Substitutions in an antibody Fv against a phage gp6-like head-tail connector protein

The target is a phage gp6-like head-tail connector protein: MKMNATLFAQTKRQLDITWSDSDTDKKVKQIMSSAEGIISHQLGVKNFDFSEPGMENTLYHALCLYLWNNVELKTYYENYGELIQQTRAKHEVERMENADV

The starting heavy and light chains, each numbered sequentially, are: VH: EVQLQQSGAEIVRSGASVKLSCAASGFTSTNILIHWVKQRPEQGLEWIGWILIQDRTTAYAPKFQGKATMTADTSSNTAYLQLSRLTSEDTAVYFCNGLDIDKDSDYVDYWGQGTTLTVSS VL: DVLMTQTPLSLPVSLGDQASISCRSSQSLLVANGNNYLEWYLQKPGQSPKLLIYKASNRASGVPDRFSGSGSGTDFTLKISRVEAEDLGVYYCFQDLHDPPTFGGGTKLEIK

The two are predicted to dock like this:
Amino acid sequence: MKMNATLFAQTKRQLDITWSDSDTDKKVKQIMSSAEGIISHQLGVKNFDFSEPGMENTLYHALCLYLWNNVELKTYYENYGELIQQTRAKHEVERMENADV
Amino acid sequence: EVQLQQSGAEIVRSGASVKLSCAASGFTSTNILIHWVKQRPEQGLEWIGWILIQDRTTAYAPKFQGKATMTADTSSNTAYLQLSRLTSEDTAVYFCNGLDIDKDSDYVDYWGQGTTLTVSS
Amino acid sequence: DVLMTQTPLSLPVSLGDQASISCRSSQSLLVANGNNYLEWYLQKPGQSPKLLIYKASNRASGVPDRFSGSGSGTDFTLKISRVEAEDLGVYYCFQDLHDPPTFGGGTKLEIK
């Protein structure tokens, strides 16, 4: 009973948000949903658990921070582009294995 | 030793409100996740919502929005479940489940003993 | 909401029998890292629920090896190789990958 709450708690911690109110939590959830969509597309994955430690977690929380602070996505890609490509390559290998008959 | 101590049984009139408690002890961090689960007599488990005690962040099942209100007291590591406008449908045992959100505890399971709520007319 | 459908609703057994309980989800619980986020709980009579299995197939601490979980995607199974009296109660599957988290309707394991 922790998957649903773990990523949200991690994200608020990364954003240095130590309080709760309806408007703040809604905004964080919207940013999380946007980040999930963007990173999932960039990595070529669906239904990924971004709360697990790893490259995917790093990319996800960094993107949430950029979105929260209204930093341009171009700057995010400049800083994280190599890590995105390495992580995407990992997932492409996994998809090729799953296409095996 | 981790423990979740729930408040005692309640008998409350229809239309009133009640506030149930779940006091957490023995956790090594302060970021405790508390779930609330409802079980009506001879029925299955229903998820109500969760609260993070540290910052009081909550999520509710749609069925319980407007019925349930979760709060927390960080100084006592206690979560509260308030149920409003009680009806006979609210007669149930209410369980809390808790874990340390900062640790990987997928294989660690902590439950309170349950609180029986009886709603009388 | 993700519907969790358990079968059978009641499973009468004799002690020492093998038991098999099914859980089907209305949406996939498989994530890209290969994990399935499905849990199994046992509630013994008069007790709180207890975690048996997490991530579809991993036994929780202190759970005997006669319990095994299997399945992927939308179809999951809990097996008990030799039922003991302490195994009697109601078994619930649970998912919290999709919001809101949801329980299955339960399967009662009882003496024939």
């Amino acid at each position: 009973m922790k998957m649903n709450a773990t990523l949200f708690a991690q994200t608020k911690r990364q954003l240095d948000i130590t309080w709760s109110d309806s408007d703040t939590d809604k905004k964080v959830k919207q940013i999380m949903s946007s980040a999930e969509g963007i990173i999932s597309h960039q990595l070529g994955v669906k239904n990924f658990d971004f709360s697990e430690p790893g490259m995917e977690n790093t990319l996800y929380h960094a993107l949430c921070l950029y979105l929260w602070n209204n930093v341009e996505l171009k700057t995010y890609y400049e800083n994280y582009g190599e890590l995105i490509q390495q992580t995407r390559a990992k997932h492409e290998v996994e998809r090729m294995e799953n296409a095996d008959v | 030793e981790v423990q979740l101590q729930q408040s005692g049984a309640e008998i409350v009139r229809s239309g009133a409100s009640v506030k149930l408690s779940c006091a957490a002890s023995g956790f090594t961090s302060t970021n405790i996740l508390i779930h609330w689960v409802k079980q009506r007599p001879e029925q299955g488990l229903e998820w109500i919502g969760w609260i993070l005690i540290q910052d009081r962040t909550t999520a509710y099942a749609p069925k319980f929005q407007g019925k349930a209100t979760m709060t927390a007291d960080t100084s006592s590591n206690t979560a509260y479940l308030q149920l409003s406008r009680l009806t006979s449908e609210d007669t149930a045992v209410y369980f809390c489940n808790g874990l340390d959100i900062d640790k990987d505890s997928d294989y660690v399971d902590y439950w309170g003993q349950g609180t029986t709520l009886t709603v009388s007319s | 909401d993700v519907l969790m459908t358990q079968t059978p609703l009641s499973l009468p057994v004799s002690l020492g029998d093998q038991a098999s309980i099914s859980c089907r989800s209305s949406q996939s619980l498989l994530v890209a890292n290969g994990n399935n986020y499905l849990e199994w709980y046992l509630q013994k009579p008069g007790q709180s629920p207890k975690l048996l299995i997490y991530k579809a197939s991993n036994r929780a601490s202190g759970v005997p090896d006669r319990f095994s979980g299997s399945g992927s995607g939308t179809d999951f199974t809990l097996k008990i190789s030799r039922v003991e009296a302490e195994d009697l109660g109601v078994y619930y599957c649970f998912q919290d990958l999709h919001d809101p988290p949801t329980f299955g309707g339960g399967t009662k394991l009882e003496i024939k």

All structures and outcomes described here come from computational prediction, not from measurement.

1. The first design changes Y to R at light position 37, in CDR-L1, and ranks about level with the starting sequence. Arginine keeps tyrosine's contact with target M3 but loses its packing and hydrogen bond with target D49, and no salt bridge replaces them. The starting sequence remains the parent.

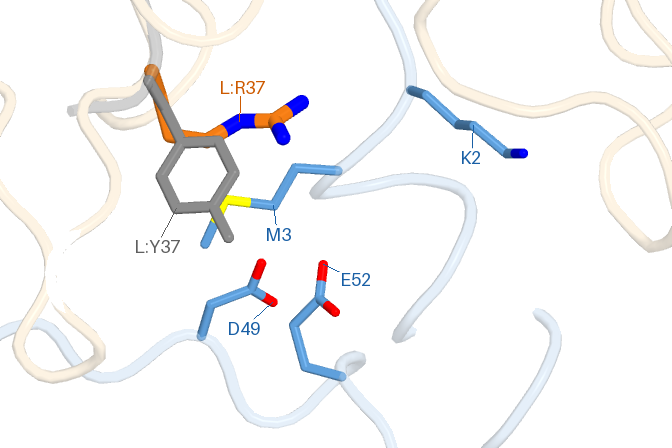
Light Y37R near target K2, M3, D49 and E52, with the old side chain gray, the new one orange and target residues blue. These views use one predicted model apiece and draw its polar contacts as dashes; a bond that most other predictions lack is treated as absent in the text.

2. Substituting E to F at light position 39, in CDR-L1, leaves predicted binding essentially unchanged. Phenylalanine cannot make glutamate's hydrogen bond to the backbone of target M1. Light D96 gains such a bond while losing one to target M3, which may partly compensate. E39 is kept.

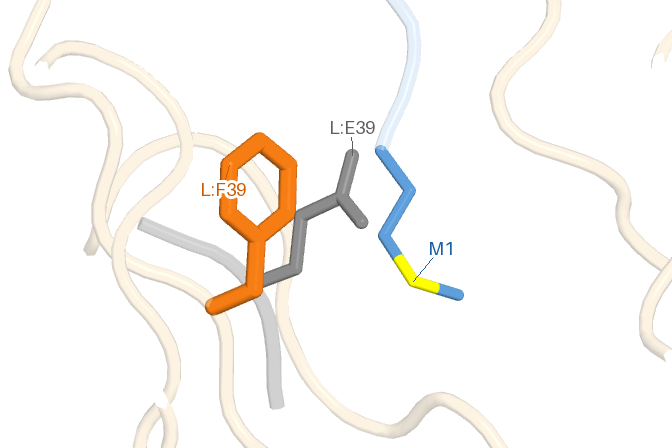
Light E39F beside target M1.

3. With K to G at heavy position 103, in CDR-H3, the design ranks much as before. Lysine only grazes target K2 and glycine has no stable contact, so there appears to be little to lose. The parent sequence stands.

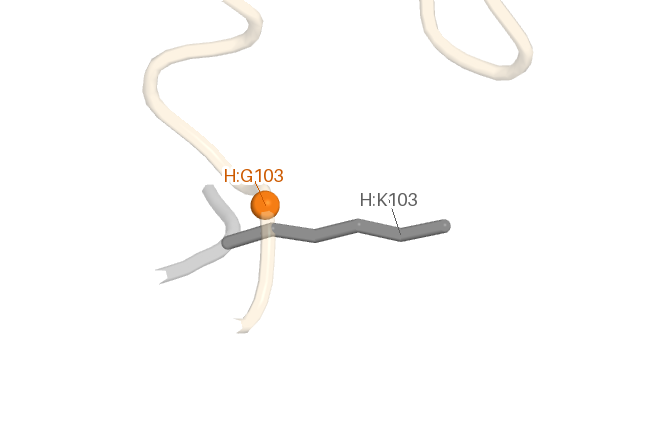
Heavy K103G, with no target residue close enough to draw.

4. Changing V to Y at light position 31, in CDR-L1, is predicted to impair binding. Valine rests against target N47, whereas the variant cannot be placed reliably. The aromatic ring may be too bulky here, and it is not adopted.

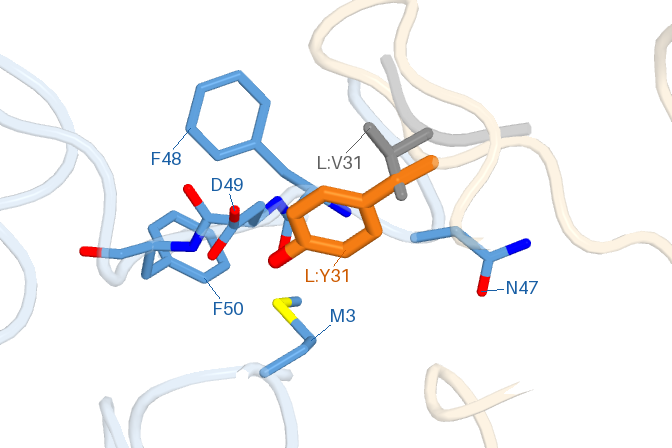
Light V31Y laid onto the earlier pose, with target M3, N47, F48, D49 and F50.

5. This design pairs L to I at heavy position 33 (CDR-H1) with I to F at heavy position 101 (CDR-H3), and ranks worse. Both original residues lie against a target helix, L33 at A5 and I101 at A5 and T6. Altered branching or added bulk could spoil that fit, but the variant's pose is uncertain and neither substitution is isolated. Both are dropped.

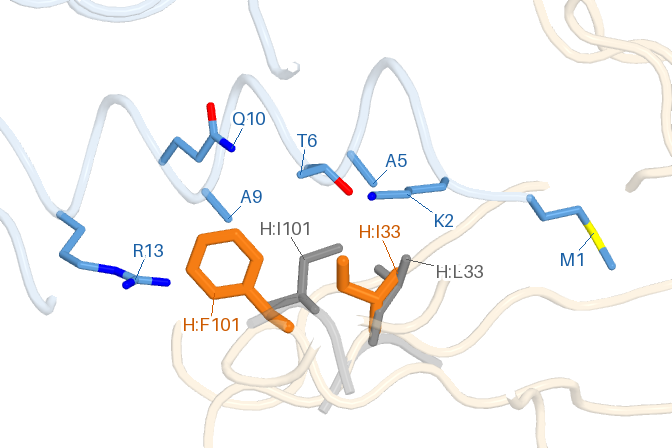
Heavy L33I and I101F, with target residues including A5, T6 and A9.

6. Three substitutions come together: D to E at heavy position 109 (CDR-H3), and A to G at light position 32 and Y to R at light position 37 (CDR-L1). The design is more likely to bind, by the model. Heavy E109 just reaches target M1, where the shorter aspartate has no stable contact. Light G32 trades alanine's packing against target V45 and F48 for backbone hydrogen bonds with K46 and N47, perhaps because glycine lets the loops lie closer. Light R37 again lets go of target D49, which light N33 now engages. Y37R alone is neutral, but the credit cannot be divided further. All three enter the parent sequence.

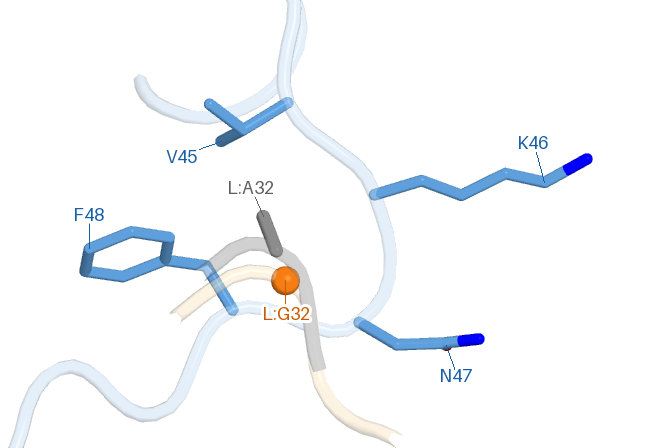
Light A32G beside target V45, K46, N47 and F48.

7. Combining L to F at heavy position 52 (CDR-H2), Y to W at heavy position 107 (CDR-H3) and G to K at light position 32 gives a design that ranks far worse. In the parent, heavy L52 brushes target F8 and A9, heavy Y107 lies against target K2, and light G32 bonds to the backbone of target K46 and N47. Every replacement is larger, so crowding is plausible, though no dependable pose emerges to show it. None is retained.

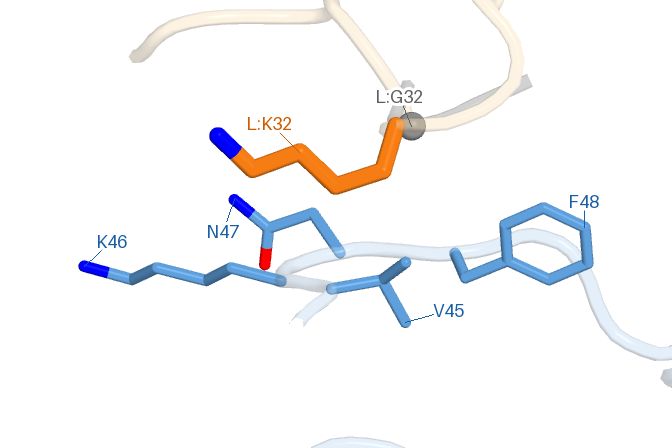
Light G32K with target V45, K46, N47 and F48.

8. Substituting V to S at light position 31 is predicted to improve binding greatly. Valine by now only skims target N47 and D49, and serine touches K46 and N47 just as lightly. Elsewhere, the heavy T58 backbone gains a hydrogen bond to target K29, and heavy I101 loses contact with target A9. These shifts hardly explain so large a gain, although a small polar residue may suit this loop, consistent with the result for tyrosine. S31 is carried forward.

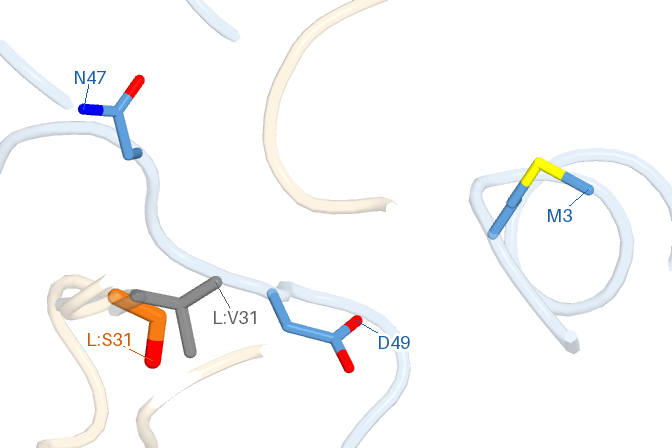
Light V31S near target M3, N47 and D49.

9. Exchanging L for I at heavy position 52 makes no clear difference to the ranking. Both isomers sit at the edge of contact with target A5 and A9, so their branching seems to matter little. Leucine stays.

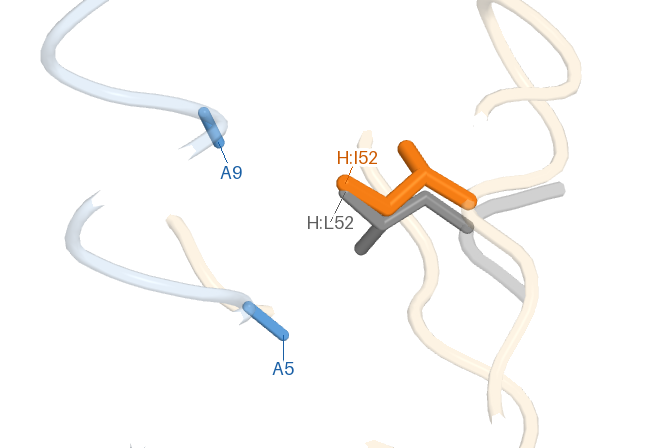
Heavy L52I beside target A5 and A9.

10. A design with K to L at heavy position 103 is about as likely to bind as the parent, by the model. Either side chain only grazes target K2, again suggesting that this lysine contributes little. The parent sequence is unchanged.

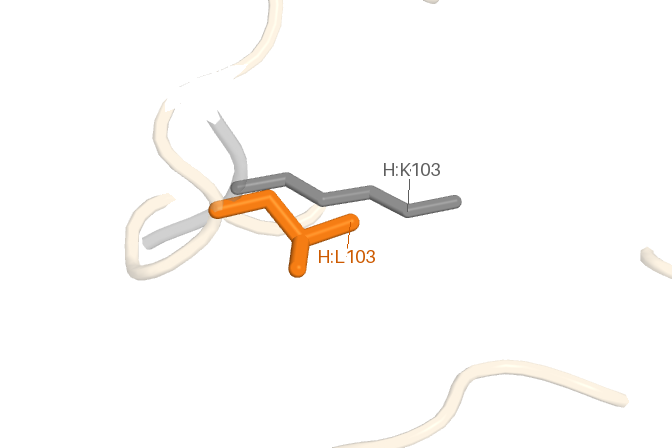
Heavy K103L, with no target residue within drawing distance.

11. With L to A at heavy position 33, the design is predicted to bind more tightly. Alanine retains only slight contact with target A5, but new packing appears between heavy W50 and target N4, heavy L52 and target A9, and heavy N97 and target M1. A smaller side chain may let the target settle against these neighbours. A33 joins the parent sequence.

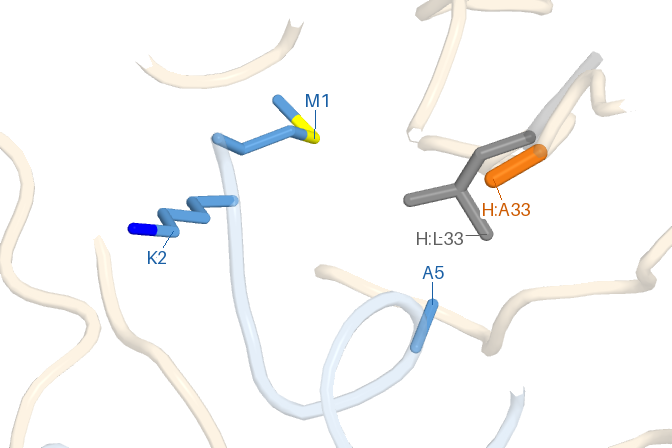
Heavy L33A with target M1, K2 and A5.

12. The next design makes two substitutions, R to G at heavy position 56 (CDR-H2) and K to G at heavy position 103, and ranks better. Their own contacts are unchanged: position 56 skims target S20, and position 103 has no stable partner. However, heavy D55, I101 and D106 gain packing against target W19, A5 and K2, respectively, perhaps because the loops adjust more freely. K103G is neutral in an earlier parent, which points toward R56G without isolating it. Both are kept.

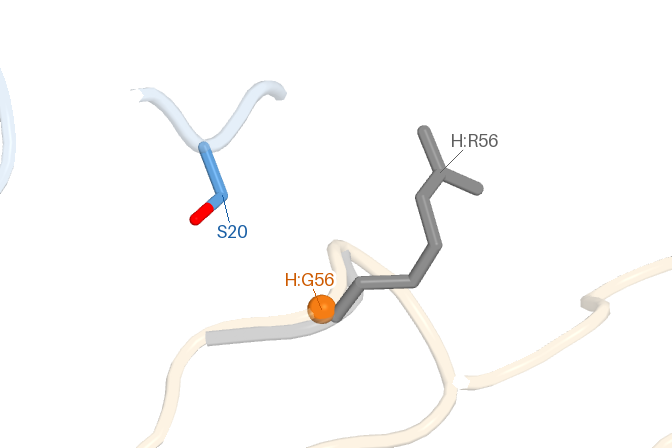
Heavy R56G beside target S20.

13. Changing N to M at light position 33, in CDR-L1, makes the design far less likely to bind, by the model. Methionine preserves packing against target F48 and D49 and reaches E52, but lacks asparagine's hydrogen bond to the D49 backbone. Extra nonpolar contact apparently cannot replace that bond on this acidic loop. N33 remains.

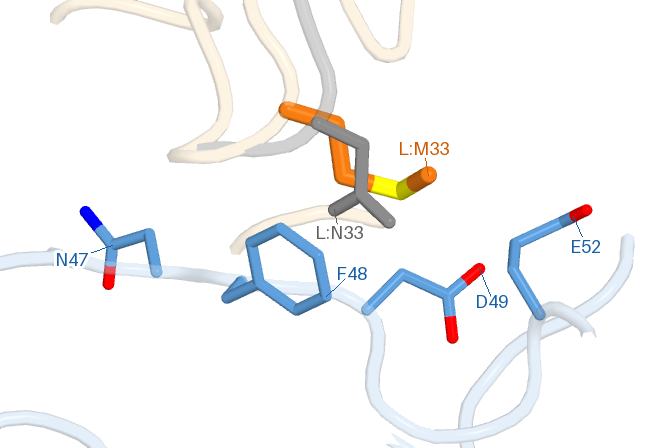
Light N33M among target N47, F48, D49 and E52.

14. Substituting L to P at heavy position 99, in CDR-H3, is predicted to impair binding severely. Leucine lightly touches target M1 and K2, while proline packs against K2, and heavy D55 gains contacts with target K12 and S20. Yet heavy W50 loses its hydrogen bond to target N4, and heavy I101 and D106 lose packing against target A5 and K2. Proline's constrained backbone may distort the loop, and it is not adopted.

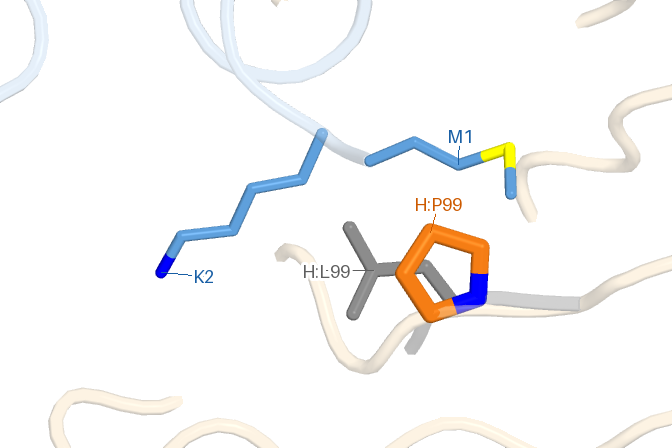
Heavy L99P near target M1 and K2.

15. This design combines D to S at heavy position 55 (CDR-H2), D to E at heavy position 102 (CDR-H3) and K to R at light position 55 (CDR-L2), and is predicted to bind more weakly. Heavy S55 forfeits the salt bridge to target K12 and packing against W19. Heavy E102 and light R55 preserve the bridges to target R13 and E52, but the arginine lies near the like charge of target K2. Light E39 and D96 also lose hydrogen bonds to the backbone of target M1 and M3. Any of these changes could contribute, and the parent sequence is retained.

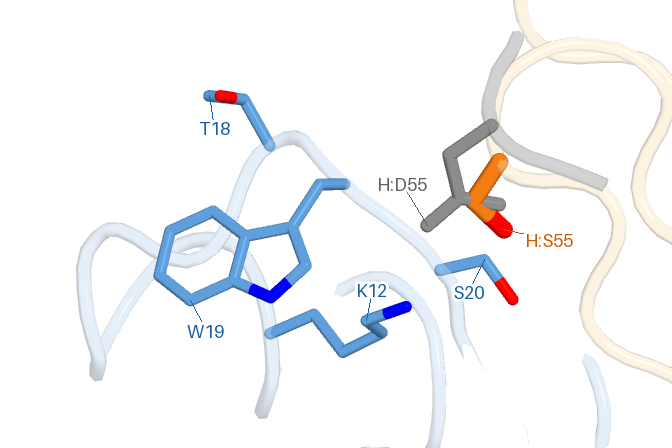
Heavy D55S with target K12, T18, W19 and S20.

The best sequence overall is design 12, which ranks far better than the start and has a confidently predicted interface. It carries heavy L33A, R56G, K103G and D109E, and light V31S, A32G and Y37R: VH: EVQLQQSGAEIVRSGASVKLSCAASGFTSTNIAIHWVKQRPEQGLEWIGWILIQDGTTAYAPKFQGKATMTADTSSNTAYLQLSRLTSEDTAVYFCNGLDIDGDSDYVEYWGQGTTLTVSS VL: DVLMTQTPLSLPVSLGDQASISCRSSQSLLSGNGNNRLEWYLQKPGQSPKLLIYKASNRASGVPDRFSGSGSGTDFTLKISRVEAEDLGVYYCFQDLHDPPTFGGGTKLEIK

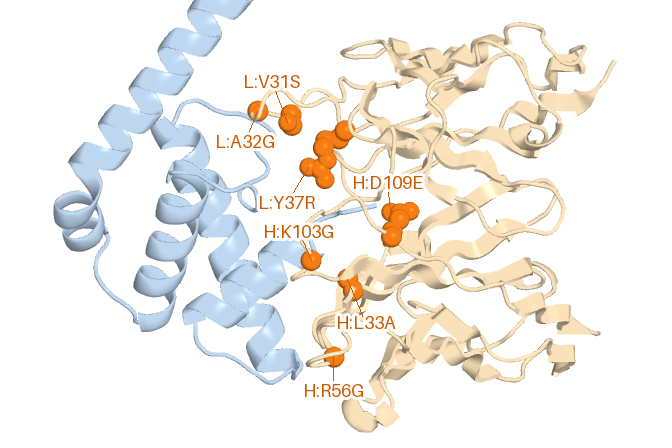
The final complex, with the target pale blue, the binder pale orange and side chains that differ from the start as orange spheres.

The predictions favor a binder that surrounds target M1, packing it with heavy H35, V37 and W111 and light F94, while heavy E109 and light E39, Y41 and D96 hydrogen-bond to the N-terminal backbone. Of these, light E39 appears replaceable. Along the adjoining target helix, they favor aromatic heavy W50, aliphatic residues at heavy 52 and 101, and a small residue at heavy 33. Acidic heavy 55 and 102 meet target K12 and R13, while basic light 37 and 55 meet target D49 and E52.

Against the target loop from K46 to D49, the preferred light residues are small or polar: serine at 31, glycine at 32 and a hydrogen-bonding asparagine at 33. Heavy 103 is tolerant, and glycines there and at heavy 56 are favored as a pair. The predictions disfavor tyrosine at light 31, methionine at light 33 and proline at heavy 99. Less certainly, since the evidence comes from combined substitutions, they also disfavor added bulk at light 32 or heavy 52, 101 and 107, and loss of the charge at heavy 55.